How does an antibody grip a surface that changes its chemistry every few residues? Our target is RelE, an addiction module toxin from Actinomycetes. The site combines a helix rich in lysine and arginine, a cluster of acids, hydrophobic patches and an exposed strand edge, and a binder has to suit them all at once.

The target sequence: MTWQIELDDDARKALRKLDKPTAQRIVKKLREVEALADPTDMGKPLTANRAGFWVYRVGDYRLVCDIQFGRLVVLVIEVQHRSENYR

The starting antibody Fv: VH: QVQLVQSGAEVKKPGSSVKVSCKASGGTLSNYRVGWVRQAPGQGLEWVGSVKPILGTPNYARKFQGRVTITADKSSNIAYMELTSLRFEDTAVYYCARGGSTRVSIDDLYSSSGMDVWGQGTTVTVSS VL: QSALTQPPSASGSPGQSVTISCTGTYNDIGIDEDLSWYQQHAGKVPKLMIFEVSNRPSGVPDRFSGSKSGNTASLTVSGLQAEDEADYYCSSYLVFSGKWVFGGGTKLTVL

Structure prediction before any mutation:
Amino acid sequence: MTWQIELDDDARKALRKLDKPTAQRIVKKLREVEALADPTDMGKPLTANRAGFWVYRVGDYRLVCDIQFGRLVVLVIEVQHRSENYR
Amino acid sequence: QVQLVQSGAEVKKPGSSVKVSCKASGGTLSNYRVGWVRQAPGQGLEWVGSVKPILGTPNYARKFQGRVTITADKSSNIAYMELTSLRFEDTAVYYCARGGSTRVSIDDLYSSSGMDVWGQGTTVTVSS
Amino acid sequence: QSALTQPPSASGSPGQSVTISCTGTYNDIGIDEDLSWYQQHAGKVPKLMIFEVSNRPSGVPDRFSGSKSGNTASLTVSGLQAEDEADYYCSSYLVFSGKWVFGGGTKLTVL
């Protein structure tokens, strides 16, 4: 069984709005995650009120993911820019 | 087919608070962004704020920062908007809307379907 | 004051084409790939007519079309019909700041 990457609407929209080199780096990271036996190996767990979610980092961006073990899906639910969280 | 059903009309006095609910039926809110948009009589559409229920983190228009609280209950499939310290200018129809298309694979990044679901609106009247 | 600027009104006769413009007002809020158009008849909820600049949802007639050039998006209604008389709003979703912005609206009158 292989893992699949899915994008929700916000994640899709975010990737489409980025400059092409940045979007390509994020897609490359997600394909690396897709190839893992265990997608948590490249991710960091979130804590507190976001416990149960995982983050992958690519440059100044964080990919917030719901790892769905029962479906073998890594669902990207948000693409965050580090500085946007303070504004 | 997804529908958003909002709570009923409210008449409030200045300085009080209102809490409007938005319940999804025939679908889910959990990983969709739920936005709140208002329309004062004779005026245009104005974004109030939004929340993504799966994450619980809201975003608010600067105009409403400090007076609005937007929350969601994933388990009951309901989103809420509470506006405090009401003024006459807050008299408006308040809409909830669920944006977004279905989930896509990374290989289909540029494919999409335009789906946008609006509640019927909740009239809030602020009068003394 | 809106971050997206629309003319307050537009008009045309049945069968004509009418174009409504939407221009970004600020440098940090421009016309991008997530630009939508909504139609609102009096007393009704808004209806999505165009998304992602030029795409029509299922059920929207092909006489409604969208485009952009630079910092200006356009909604064109061809073959104008009486039922097209409504308010039209452009909208942009700024995904990285989580802001949803609307233009001030354009009242379309069918003469």
């Amino acid at each position: 069984m292989t893992w699949q990457i899915e994008l929700d609407d916000d994640a899709r929209k975010a990737l489409r709005k980025l400059d092409k080199p940045t979007a390509q780096r994020i897609v490359k990271k997600l394909r690396e995650v897709e190839a893992l036996a265990d997608p948590t190996d490249m991710g960091k767990p979130l804590t507190a009120n976001r416990a149960g979610f995982w983050v992958y980092r690519v440059g100044d961006y964080r990919l917030v993911c719901d790892i769905q073990f029962g479906r073998l899906v890594v669902l990207v639910i948000e693409v965050q820019h580090r500085s946007e969280n303070y504004r | 087919q997804v529908q958003l059903v909002q709570s009923g009309a409210e008449v409030k006095k200045p300085g009080s608070s209102v809490k409007v609910s938005c319940k999804a039926s025939g679908g889910t809110l959990s990983n969709y962004r739920v936005g709140w948009v208002r329309q004062a009589p004779g005026q245009g559409l104005e974004w109030v704020g939004s929340v993504k229920p799966i994450l619980g983190t809201p975003n608010y228009a600067r105009k409403f920062q400090g007076r609005v609280t937007i929350t969601a209950d994933k388990s009951s499939n309901i989103a809420y908007m509470e506006l405090t310290s009401l003024r006459f200018e807050d008299t408006a129809v308040y809409y909830c809307a669920r944006g977004g298309s279905t989930r896509v694979s990374i290989d289909d990044l540029y494919s999409s379907s335009g789906m946008d679901v609006w509640g019927q609106g909740t009239t809030v009247t602020v009068s003394s | 004051q809106s971050a997206l600027t629309q003319p307050p009104s537009a008009s045309g006769s049945p069968g004509q084409s009418v174009t409504i413009s939407c221009t970004g007002t600020y440098n940090d809020i421009g016309i991008d790939e997530d630009l939508s158009w909504y139609q609102q008849h009096a007393g009704k909820v808004p209806k999505l007519m165009i998304f992602e600049v030029s795409n029509r949802p299922s059920g929207v007639p092909d006489r409604f079309s969208g485009s952009k050039s630079g910092n200006t998006a356009s909604l064109t209604v061809s073959g104008l019909q009486a039922e097209d008389e409504a308010d039209y709003y452009c909208s942009s979703y700024l995904v990285f700041s989580g802001k949803w912005v609307f233009g001030g609206g354009t009242k379309l009158t069918v003469l």

Every structure and binding outcome here is a computer prediction, not a measurement. Numbering runs sequentially along each chain. Binder residues carry VH or VL, and residues without a prefix belong to the target.

## VH N31D and VL F96Y

Consider VH N31D with VL F96Y. The asparagine grazes D8 and L75, while the phenylalanine rests against A14, K17, L18 and Y61. Predicted affinity falls below that of the starting design, our running best. No reliable pose emerges. An acid near D8 or a hydroxyl in a largely hydrophobic patch could be responsible.

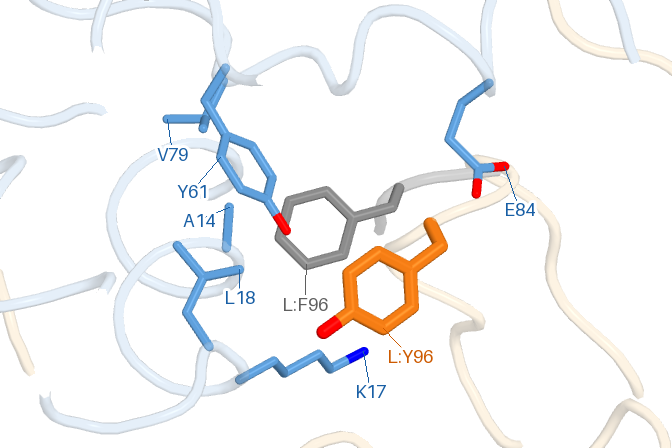
VL F96Y laid onto the earlier pose near target A14, K17, L18 and Y61, with the old side chain gray, the new one orange and target residues blue. Each close-up shows one of several predicted models, with close polar atoms joined by dashes; a bond that most other predictions lack is treated as absent in the text.

## VL E33D

VL E33D shortens an acid that just brushes R16. It makes predicted binding no different, and we leave it behind. The aspartate has no lasting contact, suggesting that this position contributes little.

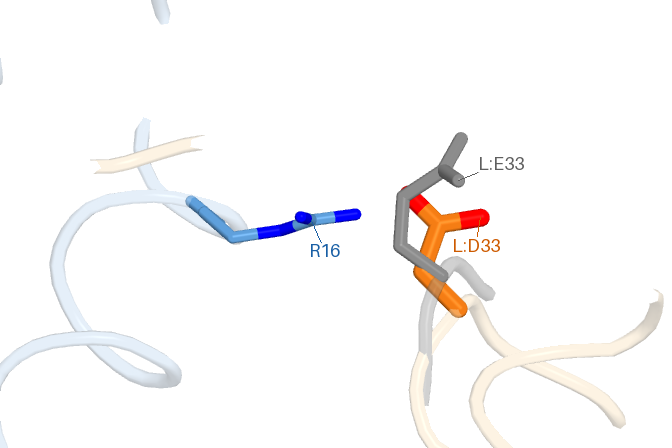
VL E33D beside target R16.

## VL D34P

VL D34P replaces an aspartate that lies against K13 and forms a salt bridge with it. This variant is predicted to associate far less readily than the running best. Its pose is uncertain, but proline removes the charge and may also distort CDR-L1.

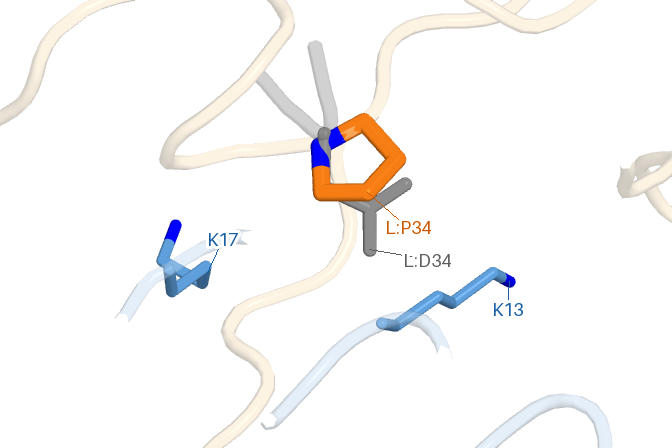
VL D34P with target K13 and K17.

## VH R103W and VL G98F

The CDR-H3 arginine touches L75 but sits near the like charge of R71, and the CDR-L3 glycine has no steady partner. With VH R103W and VL G98F in place, predicted binding is stronger, and this becomes the running best.

The tryptophan lies on D8 and L75, the phenylalanine meets D10 and E78, and VH R33 gains a salt bridge to E78. Relieved repulsion and added buried surface are both plausible causes, and we cannot divide the credit.

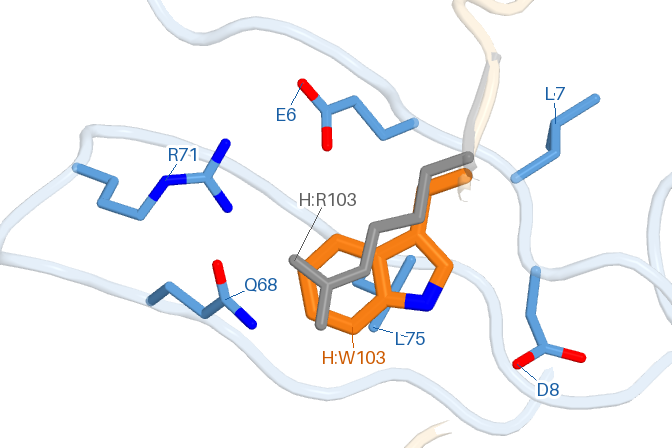
VH R103W among target D8, R71 and L75.

## VH L55N and VL F96V

Now take VH L55N with VL F96V. The leucine covers F53, I77 and E78, and the phenylalanine covers A14, L18 and Y61. Predicted affinity drops sharply, and the model settles on no dependable pose. One replacement adds polarity and the other removes bulk, so either could undo hydrophobic packing.

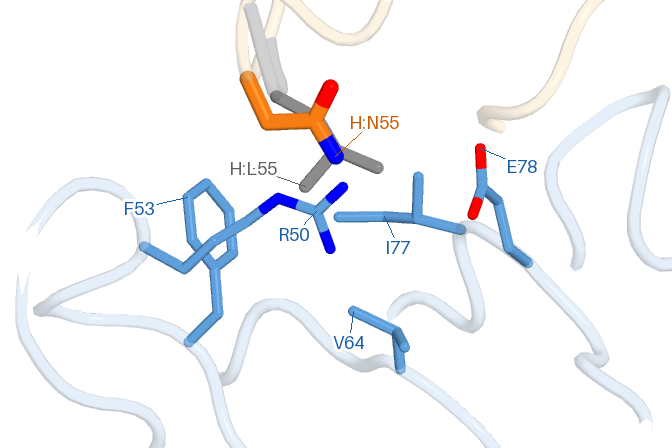
VH L55N laid onto the earlier pose near target F53, I77 and E78.

## VH S112T

VH S112T adds a methyl group to a CDR-H3 serine that skims R12. It makes predicted binding stronger, so the running best now carries it alongside VH W103 and VL F98.

The threonine itself only grazes R16. But the VH Y110 backbone gains a hydrogen bond to R16, VH K52 settles against D8 and VL D32 against K17, while VH I54 leaves F53. Perhaps the branched side chain steadies the loop.

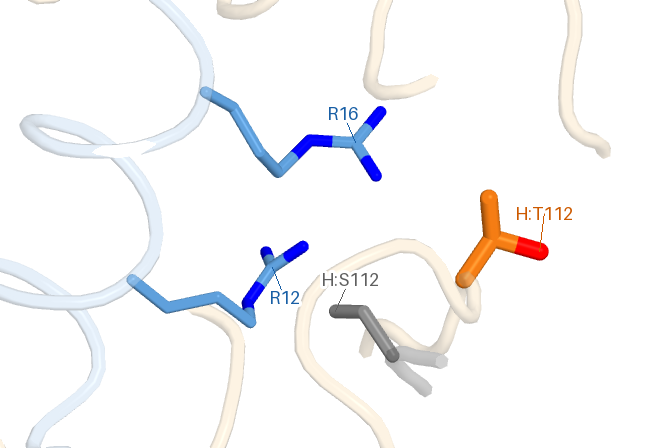
VH S112T near target R12 and R16.

## VH S30R

VH S30R puts arginine at a CDR-H1 position with no regular target contact. The variant is predicted to associate much less readily than the running best.

The arginine does form a salt bridge with D66, yet VH W103 loses its hydrogen bond to D8 and VH I54 shifts from I77 to F53. Reaching the new partner may pull the existing interface out of place.

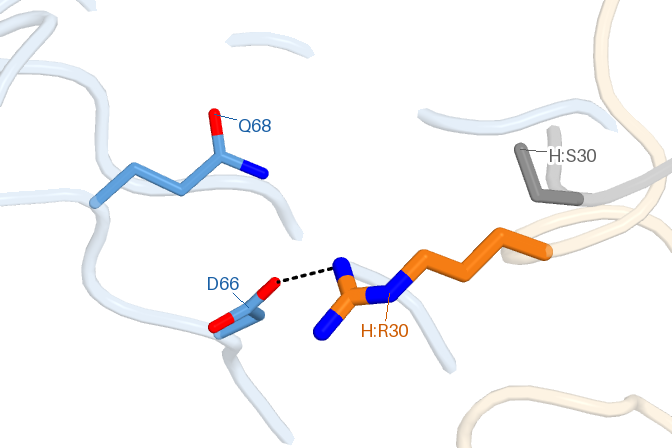
VH S30R with target D66 and Q68.

## VH I106V

VH I106 makes a backbone hydrogen bond with I5 and nestles against I5, L7, V27 and L30. With VH I106V in place, predicted binding is about the same, and we keep isoleucine. Valine gives up V27 and L30 but retains the rest, so the strand contacts may matter more than the deeper reach.

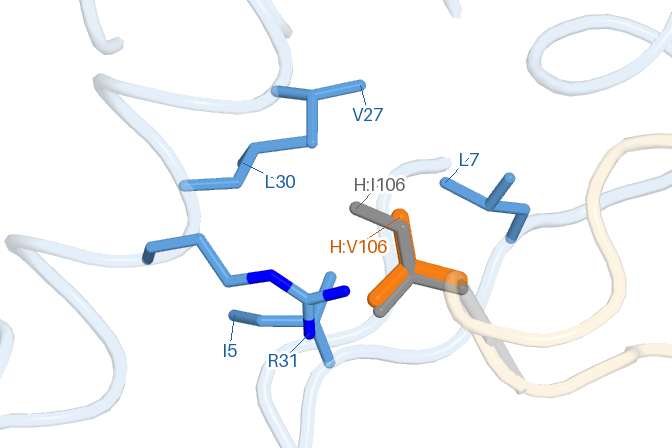
VH I106V among target I5, L7, V27 and L30.

## VL E33D and VL L94N

Consider VL E33D with VL L94N. The glutamate has no steady partner here, and the leucine only brushes R87. Predicted affinity is greatly lowered.

The aspartate grazes K17 and the asparagine holds nothing, which hardly explains the loss. Since VL E33D was neutral in the starting design, suspicion falls on VL L94N, perhaps through the shape of CDR-L3.

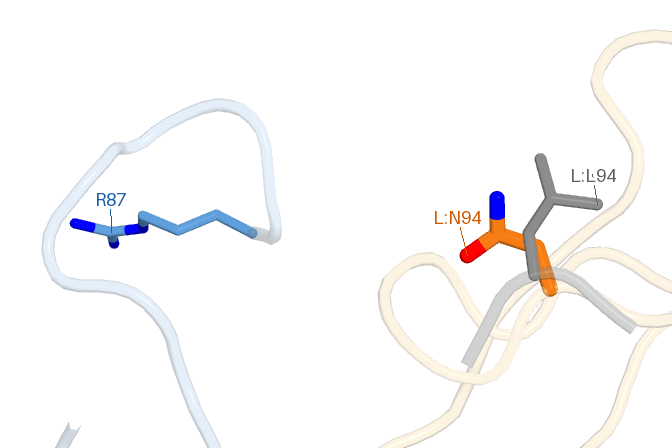
VL L94N near target R87.

## VH L109F

VH L109F enlarges a side chain fitted against L7, R12 and L15. It makes predicted binding far weaker. Phenylalanine keeps those partners and adds R16 and a backbone hydrogen bond to R12, but VH I106 slips off L7 and VH K52 loses packing on D8 and D10. The ring probably crowds a space that suits leucine.

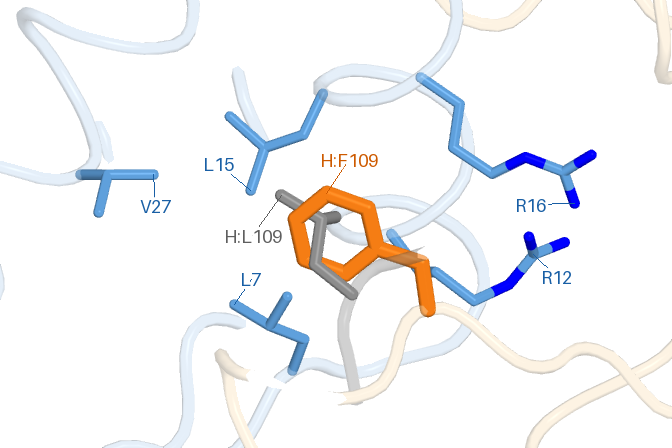
VH L109F among target L7, R12, L15 and R16.

## VL I29T

VL I29T alters a CDR-L1 residue that stays clear of the target. The variant is predicted to associate as readily as the running best, which stands. Threonine finds no partner either, so the interface seems indifferent to this exchange.

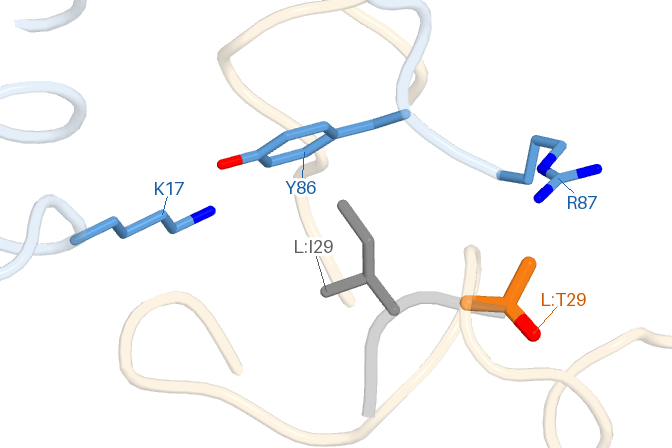
VL I29T with target K17, Y86 and R87.

## VH W103Y and VL E33D

The tryptophan covers D8 and L75 and hydrogen bonds to D8, while the glutamate remains unpaired. With VH W103Y and VL E33D in place, predicted binding is weaker.

Tyrosine touches E6, D8 and L75 without that bond, the aspartate skims R16, and VH T57 loses its bond to R50. Losing the indole NH is a plausible cause, though this pair does not isolate it.

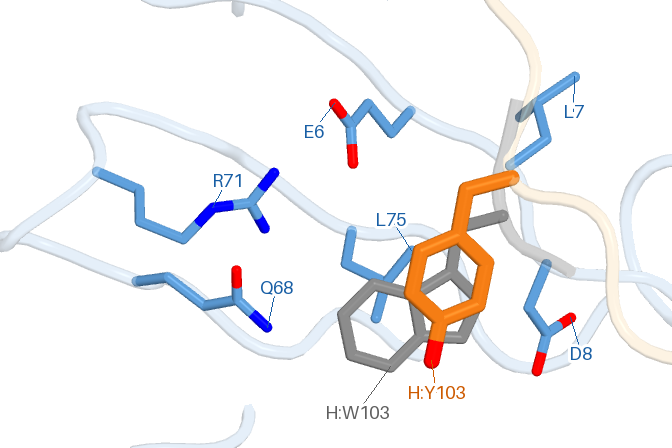
VH W103Y among target E6, D8 and L75.

## VH S30R and VL E33D

Next, combine VH S30R and VL E33D, at positions that both lack a stable contact. Predicted affinity falls steeply. The arginine again pairs with D66, the bond from VH W103 to D8 again disappears, and the aspartate merely brushes R16. VH S30R alone does similar damage, making it the likely cause.

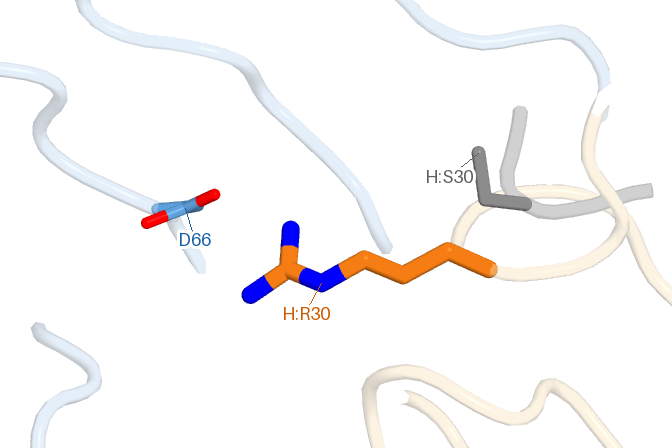
VH S30R beside target D66.

## VH R33G

VH R33G removes the CDR-H1 side chain that forms a salt bridge with D10. It makes predicted binding much weaker. Glycine reaches nothing, and VH K52 loses packing on D8 and D10. The arginine appears to balance the acidic cluster and help position its neighbors.

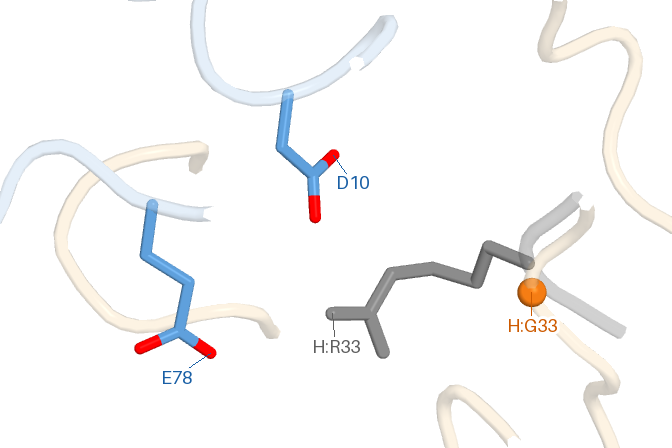
VH R33G with target D10 and E78.

## VL F98H

VL F98H exchanges the ring that lies on D10 and E78. This variant is predicted to associate about as readily as the running best, so phenylalanine stays. Histidine leaves D10 but touches E78 and hydrogen bonds to it, apparently an even trade.

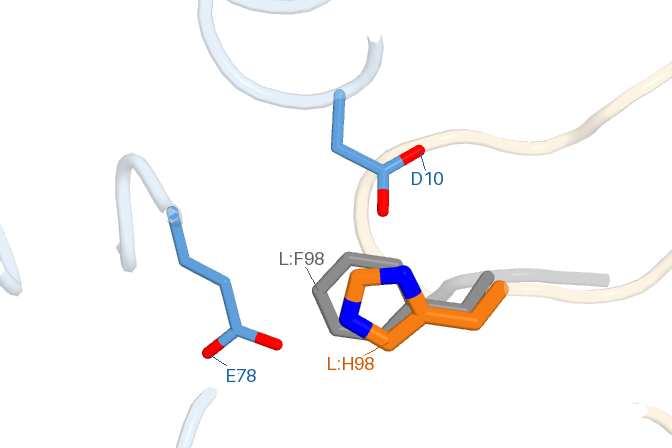
VL F98H beside target D10 and E78.

## VL I29F and VL E52G

The isoleucine makes no lasting target contact, whereas the CDR-L2 glutamate forms salt bridges with R12 and R16. With VL I29F and VL E52G in place, predicted binding is far weaker.

Neither new residue engages the target, and although VL E33 picks up R16, it seems a poor substitute. The missing acid is the natural suspect, but the bulky ring could also disturb CDR-L1.

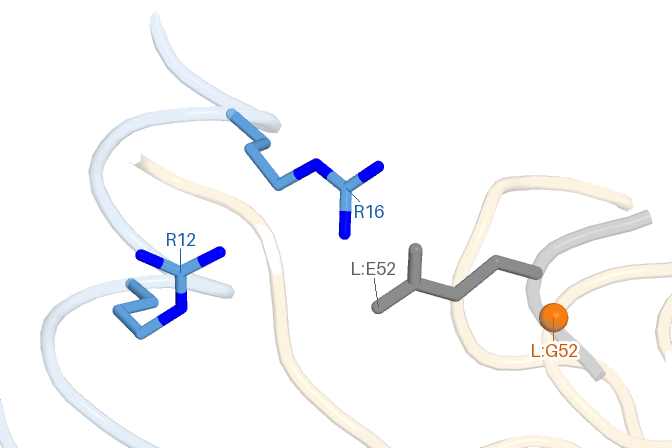
VL E52G with target R12 and R16.

## VH W103T and VL S97G

Consider VH W103T with VL S97G. The tryptophan holds D8 and L75, and the serine leans on R87. Predicted affinity is lowered.

Threonine touches L7, D8 and L75 and hydrogen bonds to E6, while glycine just grazes E84. As with tyrosine at VH 103, the bonds to D8 from that position and to R50 from VH T57 vanish. That hints at a preference for tryptophan, though a looser CDR-L3 may contribute.

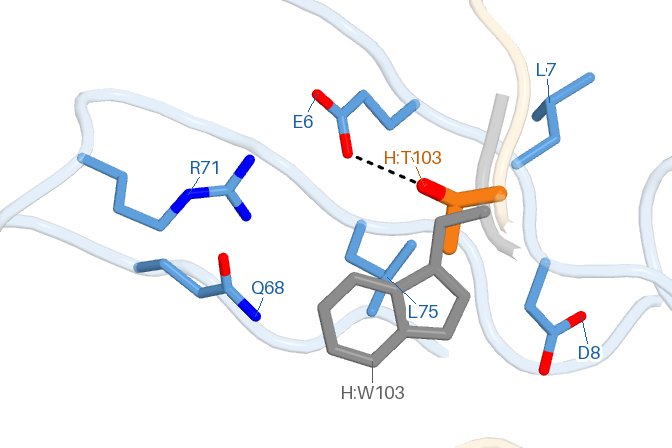
VH W103T among target E6, L7, D8 and L75.

## VH T57S and VL Y93V

VH T57 hydrogen bonds to R50, and VL Y93 lies across D10 and K13, hydrogen bonding to D10. Together, VH T57S and VL Y93V make predicted binding far weaker, with no trustworthy pose. Serine keeps a hydroxyl while valine loses both ring and hydroxyl, so the tyrosine is probably the greater loss.

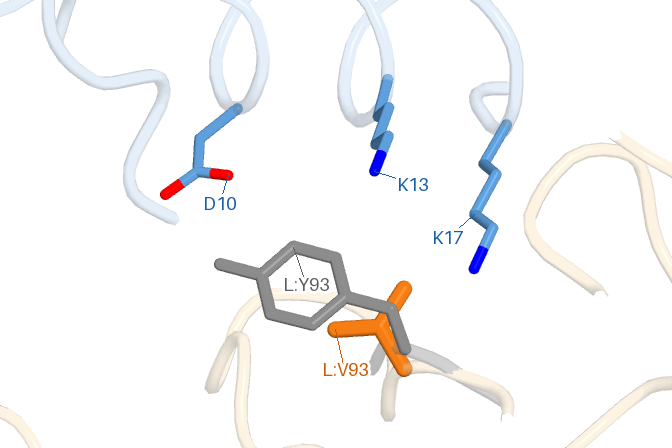
VL Y93V with target D10, K13 and K17.

## What this target wants

The best design carries VH R103W, VH S112T and VL G98F. Its predicted binding is far better than the start's, with moderate confidence in the modelled interface.

Its sequence: VH: QVQLVQSGAEVKKPGSSVKVSCKASGGTLSNYRVGWVRQAPGQGLEWVGSVKPILGTPNYARKFQGRVTITADKSSNIAYMELTSLRFEDTAVYYCARGGSTWVSIDDLYSTSGMDVWGQGTTVTVSS VL: QSALTQPPSASGSPGQSVTISCTGTYNDIGIDEDLSWYQQHAGKVPKLMIFEVSNRPSGVPDRFSGSKSGNTASLTVSGLQAEDEADYYCSSYLVFSFKWVFGGGTKLTVL

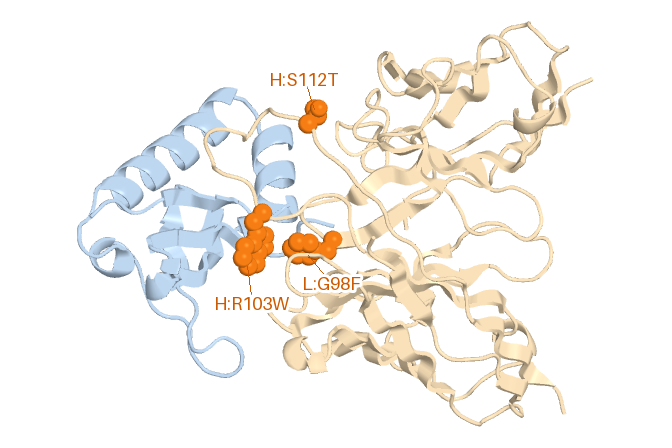
The whole final complex, with the target pale blue, the binder pale orange and side chains that differ from the start as orange spheres.

The predictions favor a CDR-H3 whose backbone pairs with I5 and L7 through VH I106 and VH V104. They favor isoleucine or valine at VH 106, leucine at VH 109, threonine at VH 112 and, less certainly, tryptophan at VH 103.

Around that loop, the preferred charges are complementary: VH R33 and VH K52 meet the D8 and D10 cluster, while VH D107, VL D32, VL D34 and VL E52 face the basic helices. VH L55 and VL F96 cover hydrophobic patches, VL Y93 bonds to D10, and VL 98 accepts phenylalanine or histidine. Support for VH L55, VL E52, VL Y93 and VL F96 comes only from paired replacements.

The predictions argue against stripping the charge from VH 33, proline at VL 34, an aromatic ring at VH 109 and arginine at VH 30. On this surface, a new contact seems worth having only if the existing ones can stay in place.